Target, a PaaI family thioesterase from Burkholderiales: MSAPAYAPLALASPFLDGRMALLTDGGSPRRFAIHVLASHCNAQGLAHGGFLATLSDVAAAYTLAPWLPDHARVLTTSLRIDYVAAVRAGDFLESVPDRLRLGRRSAVVTGAWLCGAAEVVLFSASFTQR

Starting minibinder: LFRKGETKEEKRELVRRLIRAYRVYLRNAKEVYPEEKYEEIKEHVEKMEEIYRRFMNGDDEAYEEFKRAYQEPPKDLFPR

Predicted starting complex, target first:
């Protein structure tokens, strides 16, 4: 059986709405993907670290959604990003989840962004449930 | 994404957000793809817009049509 295709992810955040076109495969655990555009980059065509951090925070949070109660909200309490290779306009990034740990009101998500077969960004995010 | 037991208002909110996501993807697709592929994506988004309008105008069966079209887009339209 083939993997499901990516499809546009509905984003609720006003900060993100209209600013990025994130894709998801809807899996369990979910994968995410994005086309890196010039607007995500500095003048040299390198993706801003802040963009990649925002992307990682969003992906980590949406990874949690299937395991949260309906209407539950999470608040990021820490975010660590390791920038291990350059990301450029034109790159297609895909996330790969690594660990998901759920406590009573806390969670940790780790993963990576790949460009092709290469890991380019590693992320770890912690959350508390409101 | 799609749940069982959704209220009508929850369904309306979901499809509204998905349509916005399609619109953003289409806008960005112009920077990403050759014209032919861009037009294929545009055609699909226009189809999703039409189904969305029917649902929002009271055609309750359009919700299932929207869900199917989202889950089963034209072959190779979106990356795998």
């Amino acid at each position: 059986m083939s993997a499901p295709a990516y499809a546009p992810l509905a984003l609720a955040s006003p900060f993100l709405d209209g600013r990025m076109a994130l894709l998801t495969d809807g899996g369990s655990p979910r994968r995410f993907a994005i086309h890196v555009l010039a607007s995500h980059c500095n003048a040299q065509g390198l993706a801003h670290g802040g963009f990649l951090a925002t992307l990682s925070d969003v992906a980590a949070a949406y990874t949690l959604a299937p395991w949260l109660p309906d209407h539950a909200r999470v608040l990021t309490t820490s975010l660590r990003i390791d920038y291990v290779a350059a990301v450029r306009a034109g790159d297609f990034l895909e996330s790969v989840p690594d660990r998901l740990r759920l406590g009573r009101r806390s969670a940790v998500v780790t993963g990576a962004w790949l460009c092709g077969a290469a890991e380019v960004v590693l992320f770890s995010a912690s959350f508390t449930q409101r | 994404l799609f749940r069982k037991g959704e209220t009508k208002e929850e369904k309306r909110e979901l499809v509204r957000r998905l349509i916005r996501a399609y619109r953003v993807y289409l806008r960005n697709a112009k920077e990403v793809y050759p014209e032919e592929k861009y037009e294929e994506i545009k055609e699909h988004v226009e189809k999703m817009e039409e189904i969305y309008r029917r649902f929002m105008n009271g055609d309750d069966e359009a919700y299932e049509e929207f869900k199917r079209a989202y889950q089963e887009p034209p072959k190779d339209l979106f990356p795998r």

All structures and changes in binding described here were predicted by computation, and none was measured.

## Design 1

The binder replacements Y25G and E31S were made together. Tyr25 had lain against target Ala21, Leu23 and His35, hydrogen bonding to the histidine, and Glu31 had touched target Leu37. The modelled interaction became much weaker than that of the starting design, and the binder could not be placed reliably. Glycine removes the aromatic ring and tends to loosen helices, a plausible cause, although the two replacements were not separated.

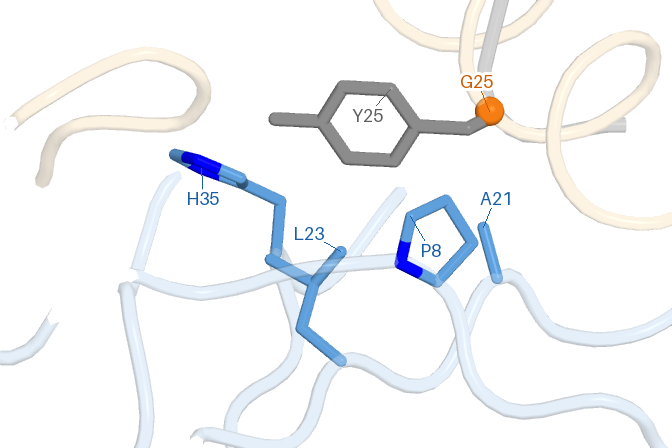
Y25G is shown near target Pro8, Ala21, Leu23 and His35, with the old side chain in gray, the new residue in orange and target residues in blue. Throughout, dashed lines are the polar contacts of just the one model drawn; the discussion ignores those that don't recur across predictions.

## Design 2

E31M and Y33G altered the binder glutamate beside target Leu37 and a loop tyrosine that hydrogen bonded to target His35. The calculation strongly disfavored the pair and gave no dependable binding geometry. Lost bulk and added flexibility at position 33 may have contributed, but the methionine could not be ruled out.

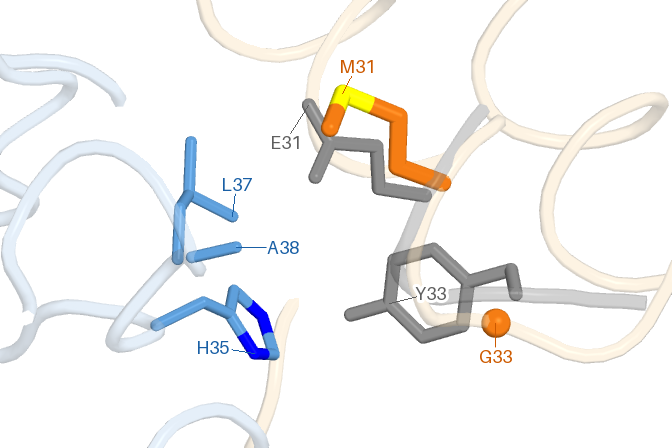
E31M and Y33G are shown with target His35, Leu37 and Ala38.

## Design 3

R17V and V32Q both fell in the binder's first helix, where Arg17 had contacted target Ala12 and Val32 had rested on target His35. The result was a large predicted loss. With the binder's position uncertain, no contacts were available to distinguish the two effects.

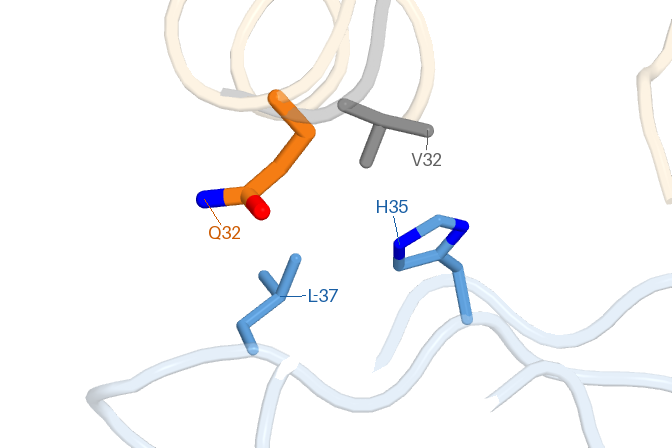
V32Q is shown with target His35 and Leu37.

## Design 4

V32Q was next made alone, replacing the valine against target His35. This design was also far inferior to the start by the score, and no reliable complex emerged. V32Q was therefore sufficient for a large loss, perhaps because a long, polar side chain fitted poorly where a compact, nonpolar one had met the histidine ring.

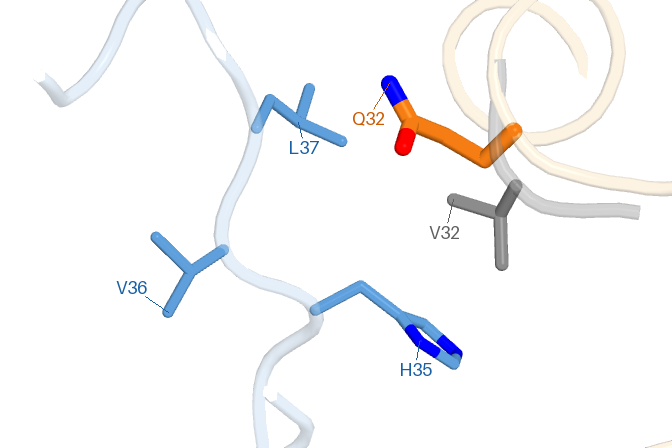
V32Q is overlaid on the earlier design's pose, beside target His35, Val36 and Leu37.

## Design 5

P79T changed the binder's C-terminal loop, where Pro79 had formed a backbone-to-backbone hydrogen bond with target Tyr6 and touched target Leu23 and Phe92. The replacement was predicted to stabilize the complex and was carried forward.

Thr79 made a backbone hydrogen bond with target His35, while binder Phe78 gained contacts with target Ala7 and Leu23. Binder Tyr25 lost its hydrogen bond to target His35, and binder Arg80 left target Ala3 and Ala5. Removing the rigid proline may have let the tail settle more favorably.

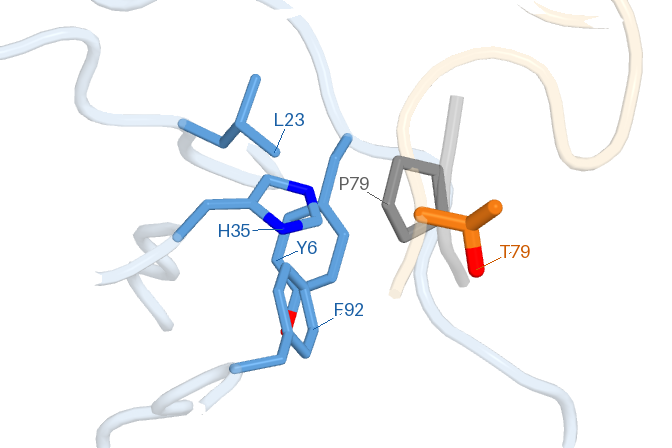
P79T is shown with target Tyr6, Leu23, His35 and Phe92.

## Design 6

Y25N and R27M were added to the P79T binder. Tyr25 had covered target Ala21, Leu23 and His35, and Arg27 had hydrogen bonded to the backbone of target Gly18. The modelled interaction weakened. Asn25 touched target Pro8 and Ala21 but not Leu23 or His35, and Met27 found no lasting partner. Either the reduced packing or the missing hydrogen bond could have been responsible.

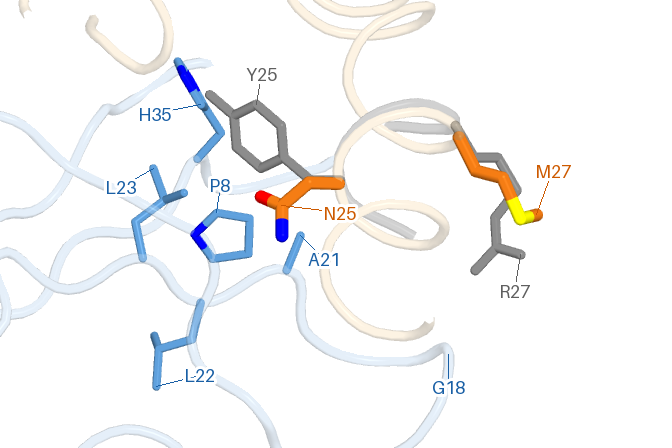
Y25N and R27M are shown with target Pro8, Gly18, Ala21, Leu23 and His35.

## Design 7

Y22N replaced a tyrosine in the binder's first helix that lay against target Pro8. A large predicted loss followed. Asn22 still touched the proline, as did binder Tyr25 now, while binder Val24 lost contact with target Gly18. Aromatic rings stack well on proline, and a small amide was probably a poor substitute for that broad surface.

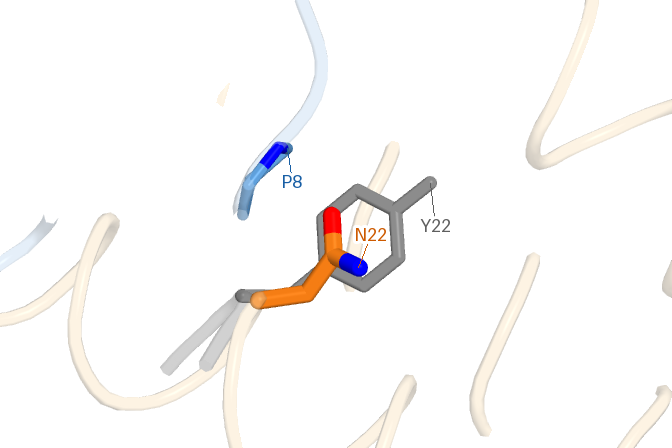
Y22N is shown beside target Pro8.

## Design 8

Y22D exchanged the same ring over target Pro8 for a carboxylate. It was predicted to destabilize the complex greatly, and the binding mode became uncertain. As with asparagine, loss of the ring was the likely cause, possibly compounded by the cost of burying a charge.

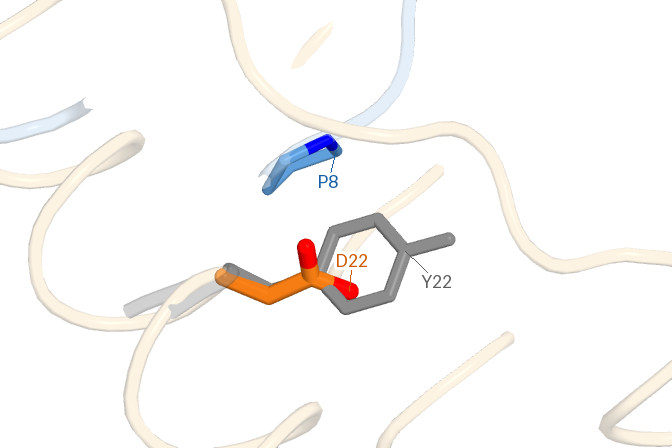
Y22D is overlaid on the earlier design's pose, beside target Pro8.

## Design 9

E10F was combined with Y25E. Binder Glu10 had only grazed target His71, whereas Tyr25 had contacted target Ala21, Leu23 and His35. By the score, the pair was inferior to the best design so far.

Phe10 made no persistent contact. Glu25 touched target Pro8, Ala21 and Leu23 and hydrogen bonded to the backbone of target Leu22, but no longer met the histidine. This largely nonpolar patch probably suited a ring better than a charge, although an effect of E10F remained possible.

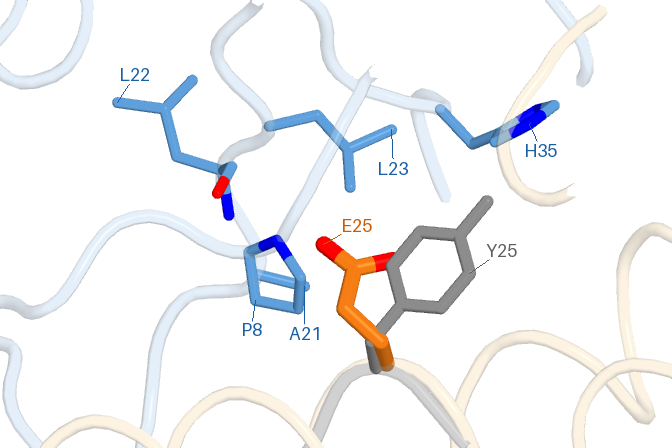
Y25E is shown with target Pro8, Ala21, Leu22, Leu23 and His35.

## Design 10

Y70W enlarged a residue in the binder's third helix that contacted target Ala7 and Pro8 and hydrogen bonded to the proline's backbone. Predicted binding was essentially unchanged, and the replacement was not kept. Trp70 preserved the hydrogen bond and the alanine contact and reached target Thr24, while binder Arg20 lost its salt bridge to target Asp17. The indole NH apparently stood in for the tyrosine hydroxyl.

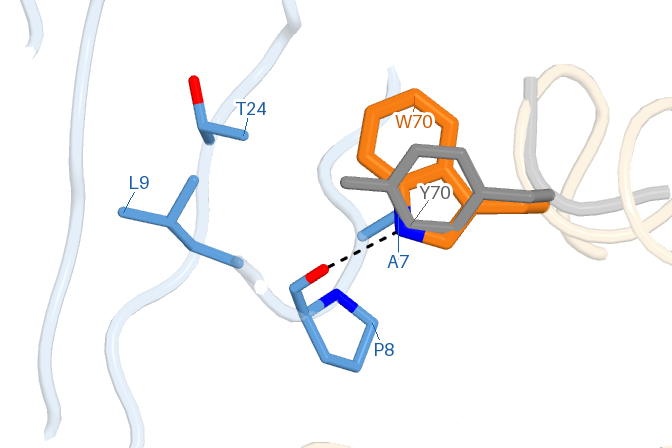
Y70W is shown with target Ala7, Pro8, Leu9 and Thr24.

## Design 11

A21V added bulk at binder Ala21, which sat against target Pro8. The calculation disfavored it. Val21 retained that contact and added one with target Ala21, and binder Val24 reached target Met20, although binder Phe78 left target Ala7. The contacts did not readily explain the loss; crowding or the lower helix propensity of valine may have contributed.

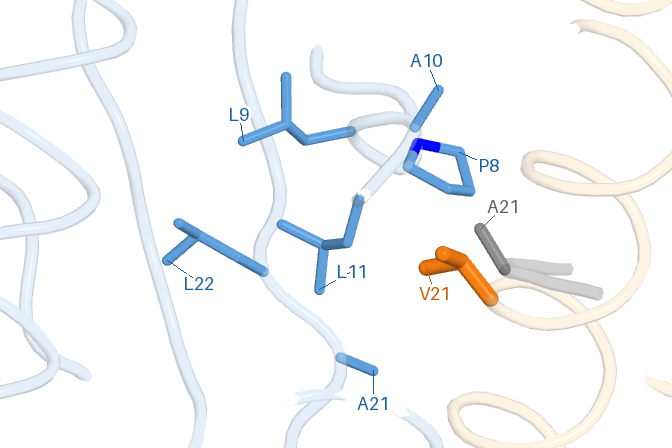
Binder A21V is shown with target Pro8 to Leu11, Ala21 and Leu22.

## Design 12

E31I replaced a binder glutamate that at this stage only brushed target Leu37. The modelled interaction stayed about as strong, and glutamate was retained. Ile31 made no stable target contact, and the salt bridge from binder Arg20 to target Asp17 disappeared. Position 31 appeared too peripheral to benefit from a hydrophobic side chain.

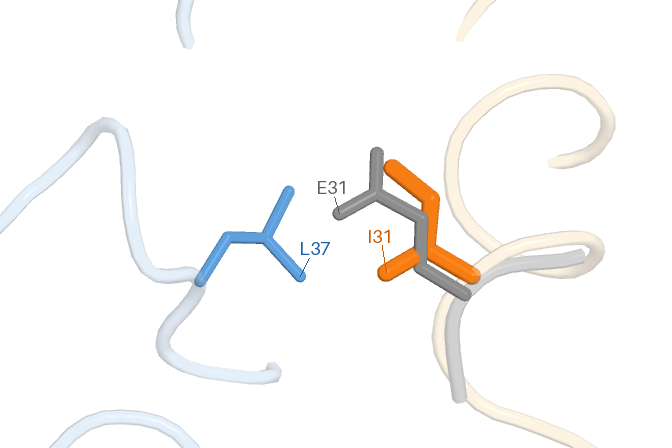
E31I is shown beside target Leu37.

## Design 13

E10S and P73F altered two binder residues at the margin of the interface, Glu10 near target His71 and Pro73 near target Tyr6. This design was superior by the score, and both replacements were carried forward with P79T.

Ser10 had no consistent target partner, while Phe73 settled against target Ala7, which binder Phe78 no longer touched. Binder Tyr25 regained its hydrogen bond to target His35. The new packing and restored bond may have helped, but the gain could not be assigned to either replacement.

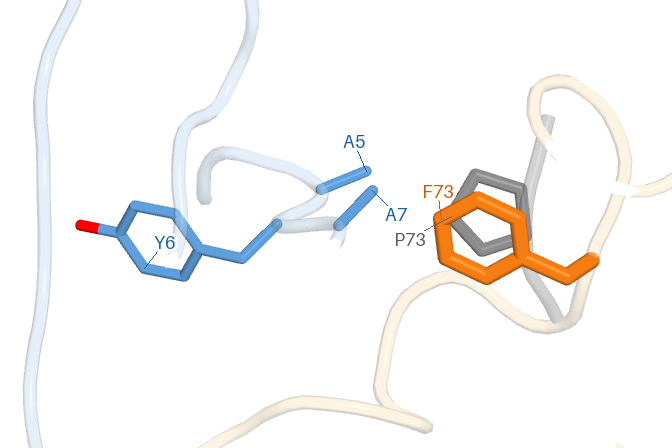
P73F is shown with target Ala5, Tyr6 and Ala7.

## Design 14

E31V was paired with Y70F. Binder Glu31 had made marginal contact with target Leu37, and Tyr70 had engaged target Ala7 and Pro8, including the proline's backbone. The pair was predicted to destabilize the complex severely.

Val31 remained marginal, Phe70 kept only the alanine contact, and binder Tyr25 lost hold of target His35. Because isoleucine had been tolerated at position 31, the likelier cause was removal of the hydroxyl at position 70 and its hydrogen bond, though Y70F was not isolated.

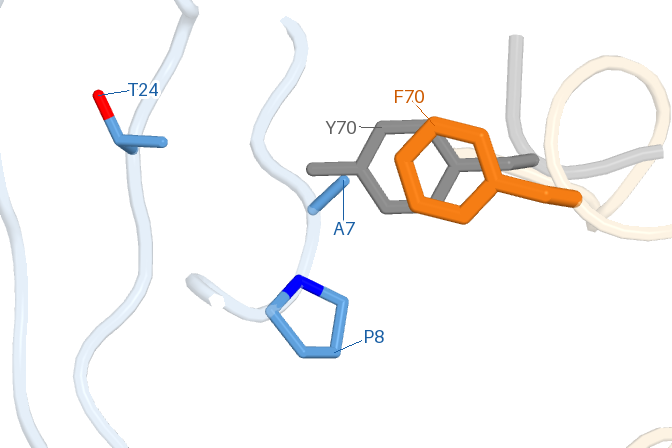
Y70F is shown with target Ala7, Pro8 and Thr24.

## Design 15

Y70H put a smaller ring in place of the binder tyrosine on target Ala7 and Pro8. The modelled interaction became much weaker. His70 scarcely reached either residue and formed no hydrogen bond to the proline's backbone, and binder Tyr25 again parted from target His35. Histidine can donate a hydrogen bond, but it probably lacked the reach of tyrosine or tryptophan.

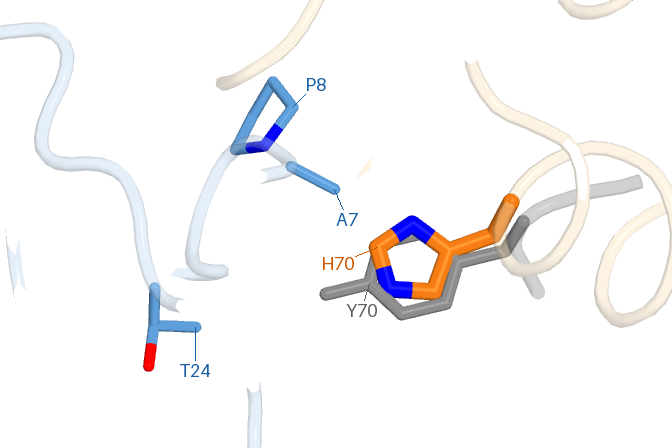
Y70H is shown with target Ala7, Pro8 and Thr24.

## Design 16

L1Q replaced the binder's N-terminal leucine, which had no sustained contact with the target. It gave a predicted gain and became part of the best design so far. Gln1 hydrogen bonded to the backbone of target Pro8 and Ala10 and lay against target Leu9 and Ala10. Its amide likely suited this stretch because it can pair with exposed backbone groups, which a leucine side chain cannot do.

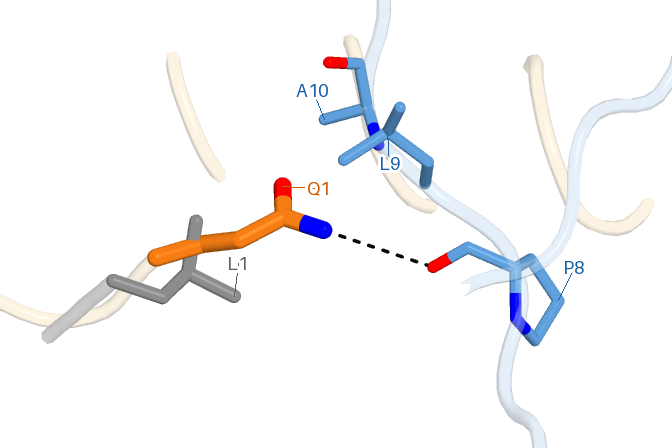
L1Q is shown with target Pro8, Leu9 and Ala10.

## Design 17

V24D and Y33H were introduced together. Binder Val24 had rested on target Gly18 and Ala21, and Tyr33 had both touched and hydrogen bonded to target His35. The calculation showed no clear preference, and neither replacement was retained.

Asp24 traded its packing for a hydrogen bond to the backbone of target Gly18, His33 only skimmed target His35, and binder Gln1 lost its bond to target Pro8. The new bond may have offset these losses, or the lost contacts may have mattered little.

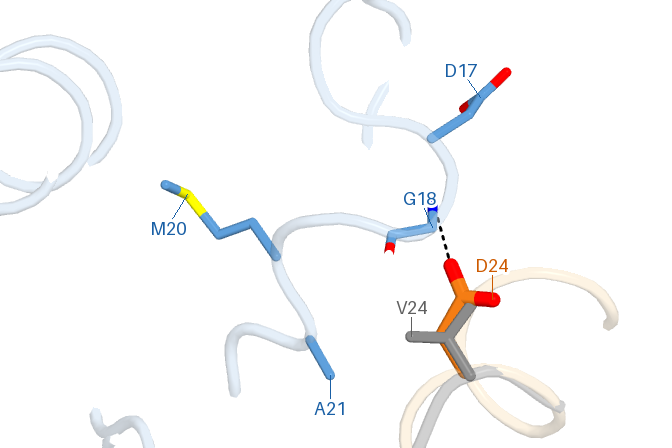
V24D is shown with target Asp17, Gly18, Met20 and Ala21.

## Design 18

Y70H was repeated in the binder carrying Gln1, where Tyr70 still touched target Ala7 and Pro8 and bonded to the proline's backbone. The predicted loss was again large. His70 made only glancing contact, binder Phe78 left target Pro8, and binder Thr79 lost its bond to target His35. The added anchoring from Gln1 apparently could not make up for a shorter side chain at position 70.

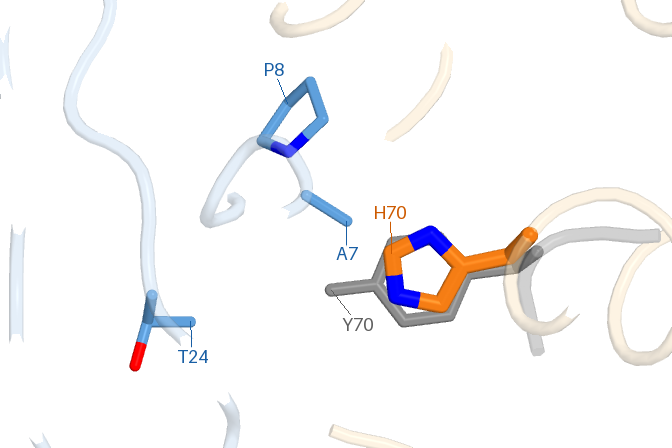
Y70H is shown beside target Ala7, Pro8 and Thr24.

## Design 19

F73P restored the binder's original proline where Phe73 now lay against target Tyr6 and Ala7. The two designs were comparable by the score, and Phe73 stayed. Pro73 merely grazed target Tyr6 and binder Gln1 lost its bond to target Pro8, but binder Phe78 returned to target Ala7, perhaps compensating. The ring at position 73 thus seemed dispensable in this background, leaving the source of the gain in design 13 unresolved.

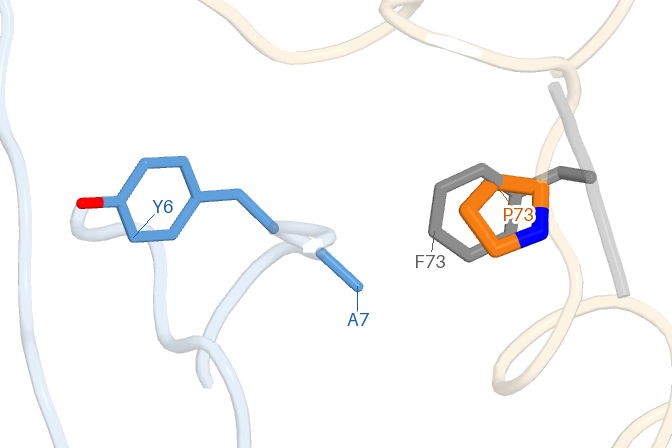
F73P is shown with target Tyr6 and Ala7.

## Final design and target preferences

The best overall was design 16, which carried L1Q, E10S, P73F and P79T. It was far superior to the start by the score, and its interface was predicted with confidence.

Final minibinder: QFRKGETKESKRELVRRLIRAYRVYLRNAKEVYPEEKYEEIKEHVEKMEEIYRRFMNGDDEAYEEFKRAYQEFPKDLFTR

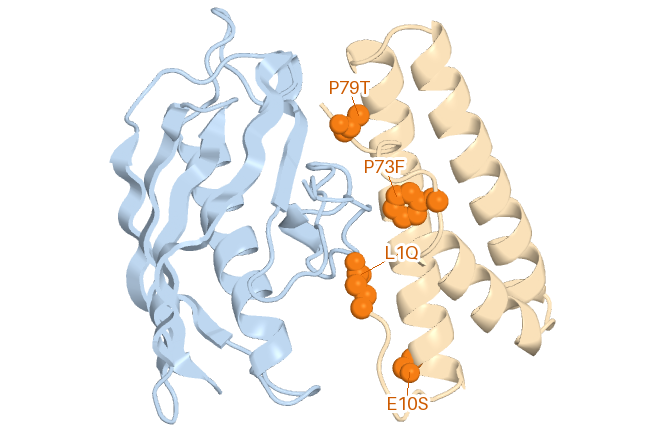
The whole final complex is shown with the target in pale blue, the binder in pale orange and the side chains that differ from the start as orange spheres.

The predictions favored a binder that gripped the target's N-terminal loop around Pro8. This called for an aromatic ring at binder position 22 and a large aromatic hydrogen-bond donor, tyrosine or tryptophan, at position 70. Glutamine at binder position 1 added backbone hydrogen bonds along the same loop, and alanine was preferred to valine at binder position 21.

On the patch formed by target Ala21, Leu23 and His35, the predictions favored binder Tyr25 and the compact, nonpolar Val32, with threonine rather than proline at position 79. Binder positions 31 and 73 were more permissive, and V24D and Y33H were tolerated as a pair.

The calculations argued against small polar or acidic residues at binder position 22, glutamine at 32 and histidine at 70. Glycine, asparagine or glutamate at 25, glycine at 33 and phenylalanine at 70 also appeared best avoided, although each was seen only alongside a second replacement.